# Nanobody mutants against a bacterial YceI-like protein

The target was a bacterial lipid/polyisoprenoid-binding YceI-like domain-containing protein.

Target sequence: MAQVVVALFIAKNFRLRSTGSHNFDARGKMRFGEILAARQILAAAVFGFAALPGVNLLHAEEVFRQEDHCLAYRTEKTMFFFVNVEVVGKTCEIKSRVEKEGEQVQFEVSFPIRSLDSGNGFRDGDVAEILSVETHPDLRFVSTSLTLEQVRKVLKQGATELPGVLEFAGQPHPVRFPIELSRQSGAWVVTGKLVTSFTGLGLELPTVAGGVVADARDVLELLVHLRFDQVRGLEALQVVEEAQ

Starting nanobody, numbered sequentially along the chain like the target: QVQLVESGGGSVQAGGSLRLSCAASGQGDGVSGIGWFRQAPGKEREGVAALRWGSGTTYYADSVKGRFTVSLDNAKNTVYLQMNSLKPEDTALYYCAAGGPRFRRALRPGEYYYWGQGTQVTVSA

Folding the sequences together gives this model.
Amino acid sequence: MAQVVVALFIAKNFRLRSTGSHNFDARGKMRFGEILAARQILAAAVFGFAALPGVNLLHAEEVFRQEDHCLAYRTEKTMFFFVNVEVVGKTCEIKSRVEKEGEQVQFEVSFPIRSLDSGNGFRDGDVAEILSVETHPDLRFVSTSLTLEQVRKVLKQGATELPGVLEFAGQPHPVRFPIELSRQSGAWVVTGKLVTSFTGLGLELPTVAGGVVADARDVLELLVHLRFDQVRGLEALQVVEEAQ
Amino acid sequence: QVQLVESGGGSVQAGGSLRLSCAASGQGDGVSGIGWFRQAPGKEREGVAALRWGSGTTYYADSVKGRFTVSLDNAKNTVYLQMNSLKPEDTALYYCAAGGPRFRRALRPGEYYYWGQGTQVTVSA
Repeated sequence: MAQVVVALFIAKNFRLRSTGSHNFDARGKMRFGEILAARQILAAAVFGFAALPGVNLLHAEEVFRQEDHCLAYRTEKTMFFFVNVEVVGKTCEIKSRVEKEGEQVQFEVSFPIRSLDSGNGFRDGDVAEILSVETHPDLRFVSTSLTLEQVRKVLKQGATELPGVLEFAGQPHPVRFPIELSRQSGAWVVTGKLVTSFTGLGLELPTVAGGVVADARDVLELLVHLRFDQVRGLEALQVVEEAQ
Repeated sequence: QVQLVESGGGSVQAGGSLRLSCAASGQGDGVSGIGWFRQAPGKEREGVAALRWGSGTTYYADSVKGRFTVSLDNAKNTVYLQMNSLKPEDTALYYCAAGGPRFRRALRPGEYYYWGQGTQVTVSA
């Protein structure tokens, strides 16, 4: 009990301290992506917890399986006085595509807000209401325009902060979405994590069960795990090369 | 928050010309394009012309190609719609809109976040 509380507390604090950059994944050290800046502190904290008996280290990869073409949100609530509980809402009912105009391409990902599933139907209803589902039923991300050469550069580098706009509730939210690219079983996979906040996205803090939100955490992670073979129009660009 | 104010509407005989103006002000975070839309009584709002900010790319509905031209004056934060060879079918309330239109969707109203109040164009036979 106390060891679990300490582990969660330290992990939360390291996520908050890396708010400027994001990729919390200390297992990102273990997943060995290219997002390395400022994560040394998080890696040390995660490593220390892995050495403690009886401490289970929660990892971002537990949200997605390798074959997933999905996205999720992750946040924390303070419940029952001092216990921080992770909340994850996930959907695999996503549309993903690339569109081309002249020499420029644009990446799109969207999903019906009502498809988010956290395992709690009341929570999913509250999340949908916060996102104004009755007037704007879809959430989407639309990248800035990229040239084919910029796309090829990202594929060679294996990681980037992809600039674009999150659109929900009829409003634009400019973001730079950190992504990593890898090959898994002969297919390209995109993973990413954007650490943000409810207030930074113009959202109300969610209420906790049983009353007024007193200790709600203003921390929100947006997570993606996308398979290239499920992105409509991507192979037609002929930019997916052997990154041997 | 973007505010948009249309002007330049009015009445003209078929074959005539009008130039609409859309003055933009405020913060345009997430805005990448300006579009002109129109709505005749009893009809759905439809896209007429649009301009993508950075690239300068323009888009036109088939019904107005060759007759209408959208342009931008950066110094005045103003977008124009030059309407030539006007037809009675062009009679409508014309709206300026600002948004982030996706590729291939520049003329769809759902791609736009901010809207002006509209200016009336009436083309008599």

All complexes were modeled, and every binding outcome is a prediction drawn from them rather than a measurement.

## Asparagine in place of Gly100

The first mutant had asparagine in place of Gly100, a CDR3 residue that only grazed the target's Glu167. Predicted affinity increased, and this became the working design. In a shifted pose, Asn100 hydrogen-bonded to the target backbone at Val142 and Ser143 and packed against Thr144 and Val165. Its amide probably satisfied exposed backbone groups that glycine could not reach.

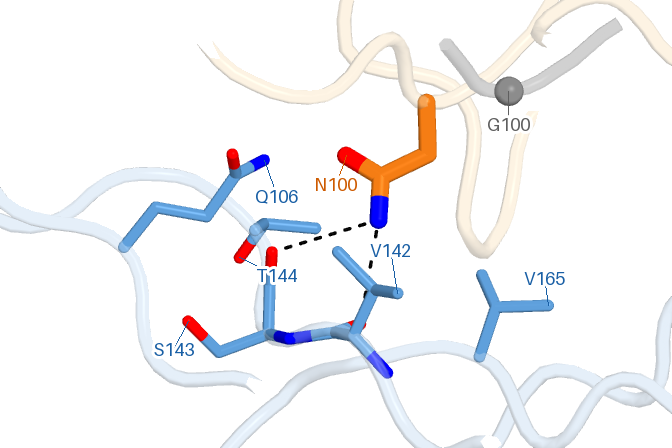
Asparagine (orange) in place of Gly100 (gray), with target residues (blue) including Val142, Ser143 and Val165. Here and below, any dashes link polar atoms that lie close in one sampled model; the discussion ignores those that don't recur across predictions.

## Serine, threonine and histidine in place of Arg52, Phe103 and Arg105

Arg52 formed a salt bridge with the target's Glu101, and Arg105 lay near the target's like-charged Arg97. Phe103 rested against target residues Glu99 to Glu101, Gln104 to Gln106 and Ser145, with a backbone hydrogen bond to Gln106. Serine, threonine and histidine in their respective places brought a large predicted loss. No reliable pose emerged, and no single edit could be blamed.

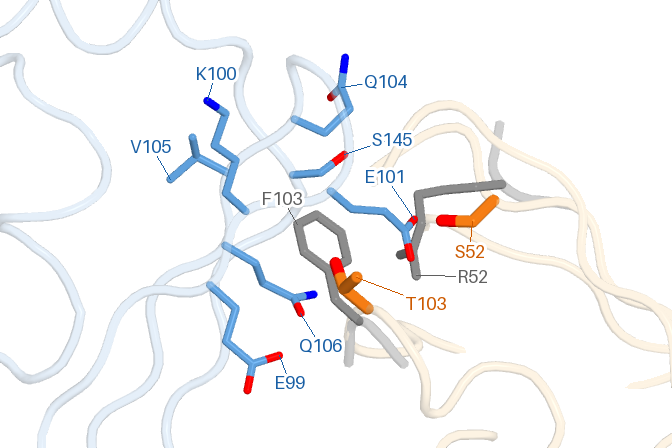
Thr103 and Ser52 overlaid on the earlier pose, with target Glu101, Gln104 and Gln106.

## Isoleucine in place of Asn100

Isoleucine went in place of Asn100, which bonded to the target backbone. The mutant was far less likely to bind, by the model. Ile100 packed on target Thr144, Gly164 and Val165, but the pose moved and the nanobody's Tyr113 left target Glu167. Hydrophobic packing apparently could not replace the amide's hydrogen bonds.

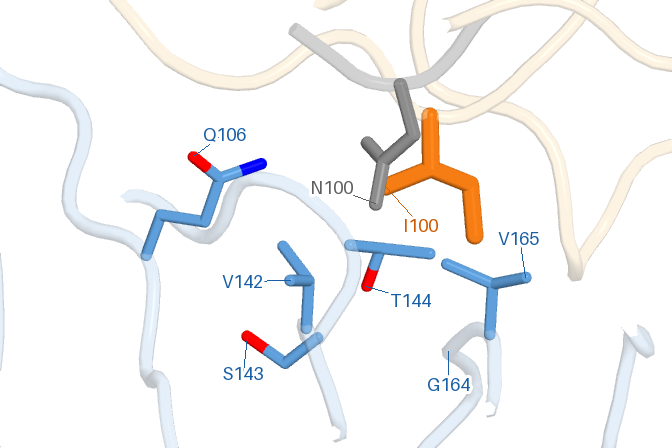
Isoleucine in place of Asn100, beside target Thr144, Gly164 and Val165.

## Leucine and proline in place of Thr57 and Phe103

This mutant carried leucine in place of Thr57, which brushed target Glu101, and proline in place of the extensively packed Phe103. Predicted affinity fell sharply, and no dependable complex was obtained. Proline restricts the backbone and lacks an amide hydrogen, which may have disrupted pairing with target Gln106, although neither edit was tested alone.

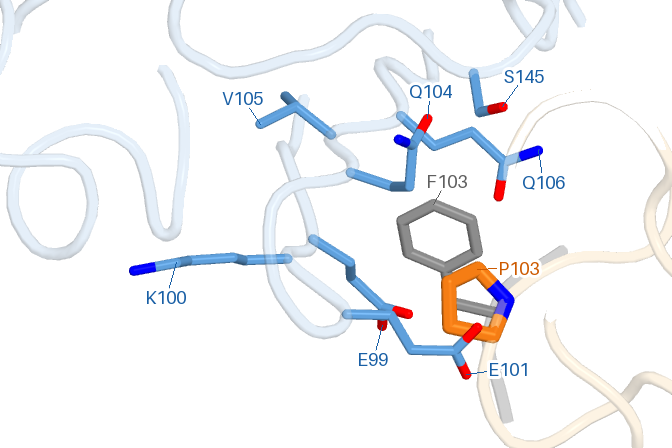
Pro103 overlaid on the earlier pose, with target Glu101 and Gln106.

## Valine and leucine in place of Asn100 and Phe103

Valine in place of Asn100, the partner of target Val142 and Ser143, was combined with leucine in place of Phe103, which lay along the target's Glu99 and Gln106 strands. A large predicted loss followed. Leu103 kept most of phenylalanine's contacts in a shifted pose, whereas Val100 retained only packing on target Val165. The missing amide was the likelier cause.

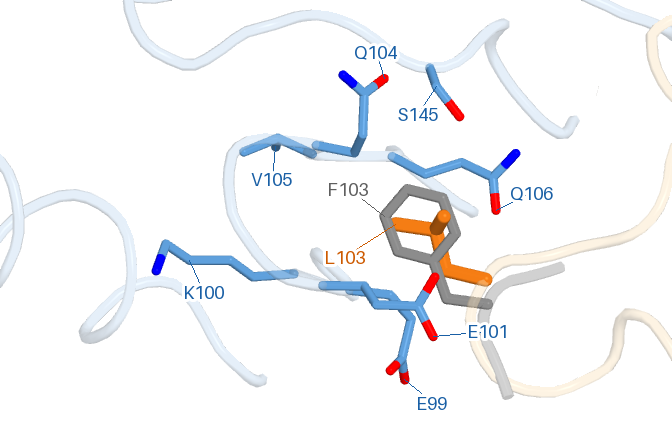
Leucine in place of Phe103, among target Glu99, Glu101 and Gln106.

## Serine in place of Arg102

Arg102 paired with target Glu108 and packed on Val142, though near the positive Arg97 and Arg140. With serine in its place, predicted affinity decreased. Ser102 scarcely reached the target, and the shifted pose cost Asn100 its bond to target Ser143. Arginine's reach and salt bridge seemed to outweigh the nearby repulsion.

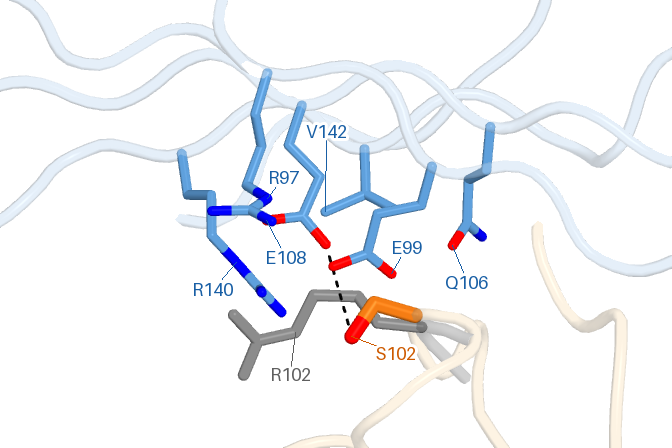
Serine in place of Arg102, near target Glu108, Arg140 and Val142.

## Tyrosine in place of Phe103

Tyrosine in place of Phe103 added a hydroxyl to the ring lying against target Glu101 and Gln104. Predicted affinity was much lower. The model settled on no pose, so contacts offered no explanation; the site may have lacked room or a partner for the hydroxyl.

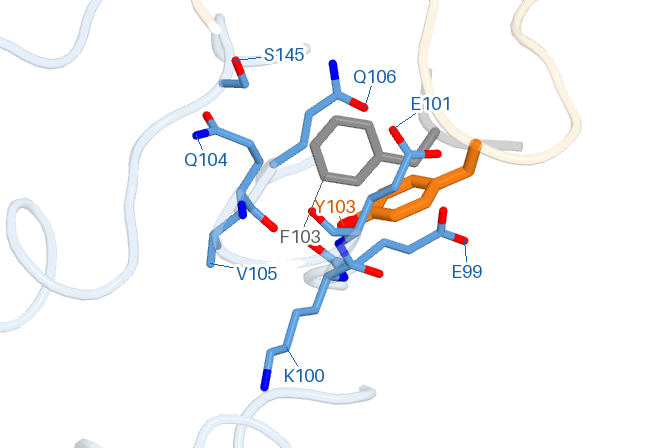
Tyr103 overlaid on the earlier pose, with target Glu101, Gln104 and Ser145.

## Glycine in place of Arg102

Glycine in place of Arg102 removed the side chain that met target Glu108 and Val142. The result was a predicted loss. Gly102 made only glancing contacts, and the pose shifted. The nanobody's Arg105 took over the Glu108 salt bridge, but apparently did not compensate for the missing side chain.

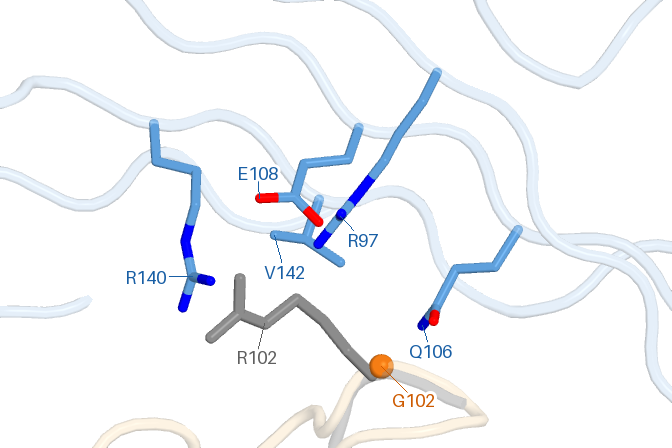
Glycine in place of Arg102, near target Glu108 and Val142.

## Tyrosine and lysine in place of Asn100 and Arg102

Here tyrosine stood in place of Asn100, which bonded to the target backbone, and lysine in place of Arg102, which paired with target Glu108. By the model, this mutant was less likely to bind. In an altered pose, Tyr100 packed on target Val165, Pro172 and Pro174, while Lys102 formed a salt bridge with Glu167. These contacts may have partly offset the lost hydrogen bonds.

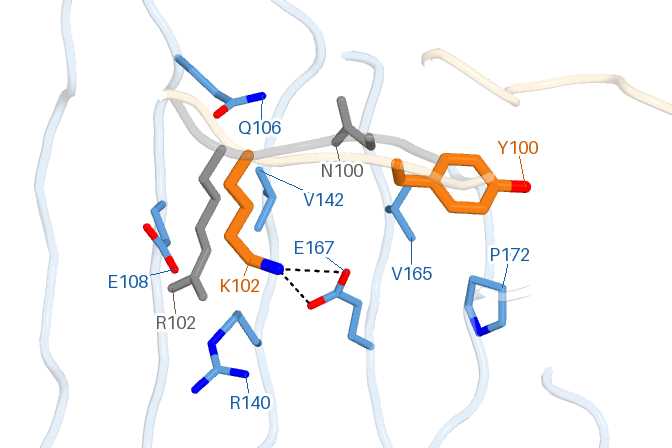
Lys102 and Tyr100, with target Val142, Val165, Glu167 and Pro172.

## Threonine, methionine and leucine in place of Asp29, Gly30 and Asn100

In CDR1, threonine went in place of Asp29, which packed on target Pro174, and methionine in place of Gly30, which skimmed the same area. Leucine also stood in place of the backbone-binding Asn100. Predicted affinity dropped steeply. Thr29 hardly met Pro174, while Met30 packed on target Thr144, Pro163 and Gly164. Leu100 packed without hydrogen bonding, a plausible cause given the isoleucine mutant.

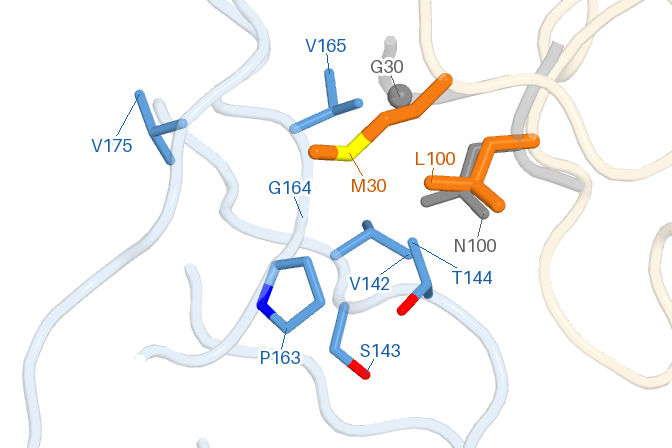
Leu100 and Met30, with target Val142, Thr144, Pro163 and Val165.

## Leucine and asparagine in place of Arg52 and Phe103

Arg52 and Phe103 both contacted target Glu101, by a salt bridge and by packing, respectively. Leucine in place of the former and asparagine in place of the latter made binding far less likely, by the model. No credible pose was found. Asparagine may have been too small and polar, but the edits could not be separated.

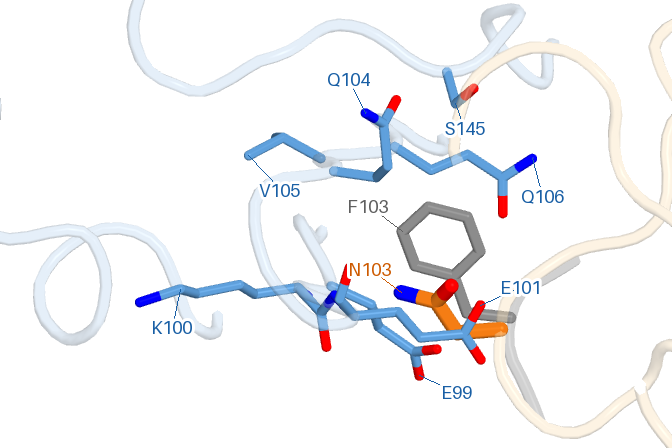
Asn103 overlaid on the earlier pose, with target Glu101, Gln104 and Gln106.

## Aspartate and leucine in place of Ser32 and Phe103

Aspartate was put in place of Ser32, which lightly touched target Thr144, and leucine in place of Phe103, the partner of target Gln106 and its neighbors. This gave a predicted gain and became the working design. Asp32 packed on Thr144, and Leu103 preserved the backbone bond and most of the packing. As the pose shifted, the nanobody's Asp29 reached target Arg176 and Val31 reached target Pro174. Closer CDR1 contact may have helped, although neither edit was isolated. Leucine's acceptance here suggested that Val100 had caused the earlier loss.

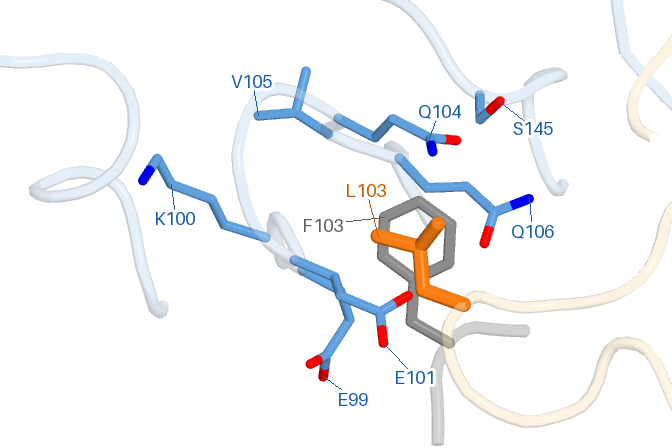
Leucine in place of Phe103, with target Lys100, Val105 and Gln106.

## Lysine, isoleucine and glutamate in place of Asp32, Arg102 and Leu103

Asp32 lay on target Thr144, Arg102 now paired with target Glu108 and Glu167, and Leu103 packed beside target Glu99 and Glu101. With lysine, isoleucine and glutamate in their respective places, predicted affinity was far lower. The pose was unresolved. Removing a positive charge and adding a negative one near these glutamates probably contributed.

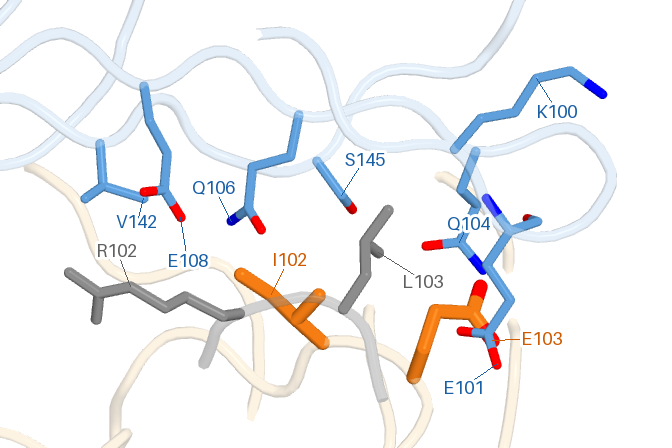
Glu103 and Ile102 overlaid on the earlier pose, with target Glu101, Glu108 and Val142.

## Threonine, leucine and alanine in place of Gly28, Asp29 and Glu111

This mutant had threonine in place of Gly28, leucine in place of Asp29 and alanine in place of Glu111. Only Asp29 had made a stable contact, with target Arg176. Predicted affinity rose, and these edits entered the working design. Leu29 packed along target Pro174, Val175 and Arg176, and the nanobody's Asp32 gained hydrogen bonds to target Ser145. Thr28 and Ala111 had no lasting contacts, so leucine's nonpolar packing was the likeliest, though unproven, explanation.

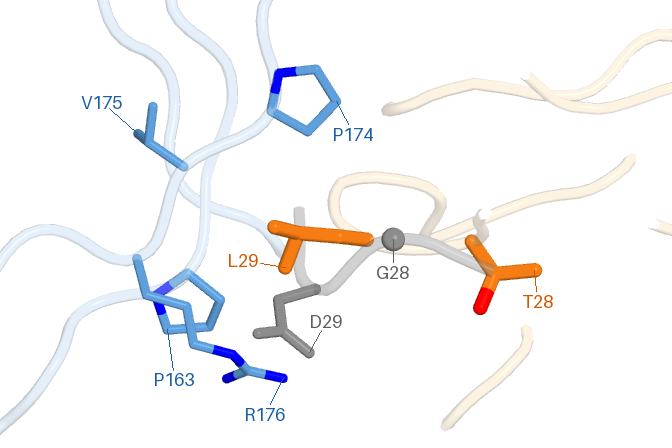
Leu29 and Thr28, with target Pro174, Val175 and Arg176.

## Phenylalanine in place of Arg108

Phenylalanine went in place of the nanobody's Arg108, which had no persistent target contact. Predicted affinity was essentially unchanged, and the edit was not kept. Phe108 also stayed clear of the target, which probably explained the indifference, although Arg104 lost a backbone bond to target Glu101.

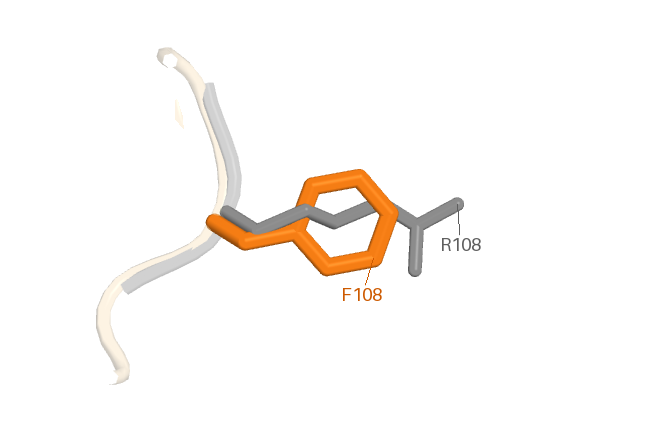
Phenylalanine in place of Arg108, with no target residue close enough to draw.

## Phenylalanine and isoleucine in place of Arg102 and Tyr113

Arg102 formed a salt bridge with target Glu167, while Tyr113 hydrogen-bonded to it and packed on Val165 and Pro172. Phenylalanine in place of Arg102 and isoleucine in place of Tyr113 produced a large predicted loss. Neither engaged Glu167. Phe102 moved to the surface Leu103 had occupied, and Asn100 lost its hydrogen bonds, suggesting that CDR3 had slipped out of register.

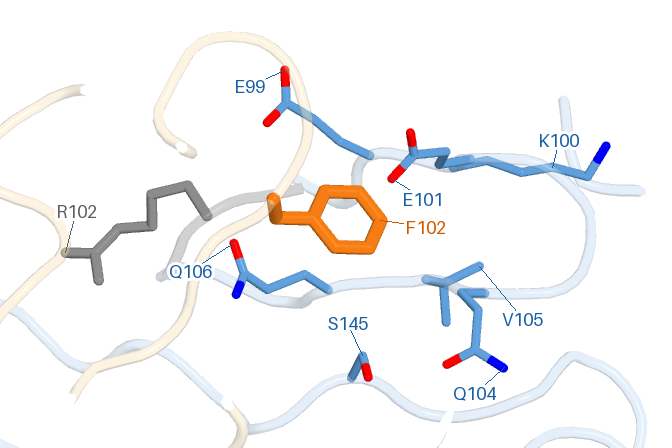
Phenylalanine in place of Arg102, with target Glu99, Glu101 and Gln106.

## Valine, serine and isoleucine in place of Leu29, Tyr59 and Arg102

Valine stood in place of Leu29, which lined target Pro174 to Arg176, serine in place of Tyr59, which hydrogen-bonded to target Glu101, and isoleucine in place of Arg102, the partner of target Glu167. Predicted affinity decreased greatly. Val29 retained only Arg176, Ser59 lost contact, and Ile102 made no salt bridge. Each shorter side chain may have contributed.

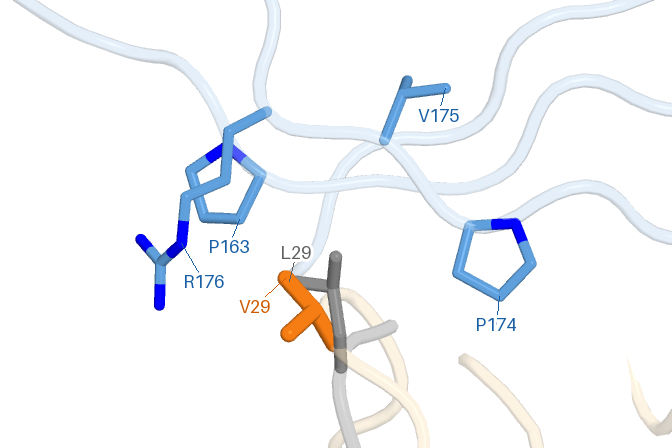
Valine in place of Leu29, beside target Pro174, Val175 and Arg176.

## What the predictions favor

The best design carried Thr28, Leu29, Asp32, Asn100, Leu103 and Ala111. Its modeled interface was confident, and its predicted affinity was far higher than that of the starting nanobody.

Final sequence: QVQLVESGGGSVQAGGSLRLSCAASGQTLGVDGIGWFRQAPGKEREGVAALRWGSGTTYYADSVKGRFTVSLDNAKNTVYLQMNSLKPEDTALYYCAAGNPRLRRALRPGAYYYWGQGTQVTVSA

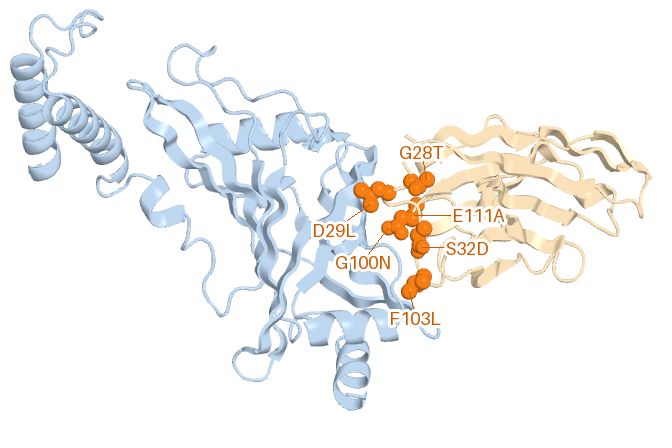
The final complex, with the target pale blue, the nanobody pale orange and side chains that differ from the start as orange spheres.

CDR3 carried most of the interface. The predictions favored asparagine at nanobody position 100, bonding to the target backbone at Val142 and Ser143, and arginine at 102, reaching target Glu108 or Glu167. Position 103 suited leucine or phenylalanine, packed along the target strands with a backbone bond to Gln106.

Around this core, the favored design placed leucine at 29 against target Pro174 to Arg176 and aspartate at 32 against target Ser145. It retained Tyr59 and Tyr113 as hydrogen-bond partners for target Glu101 and Glu167, and Arg104 opposite target Glu99. Support for these positions came from combined edits or contacts alone.

The predictions argued against hydrophobic replacements at 100, small residues at 102 and tyrosine at 103. Nonpolar residues at 102, and proline or other polar residues at 103, also accompanied large predicted losses, though only in combination with other edits.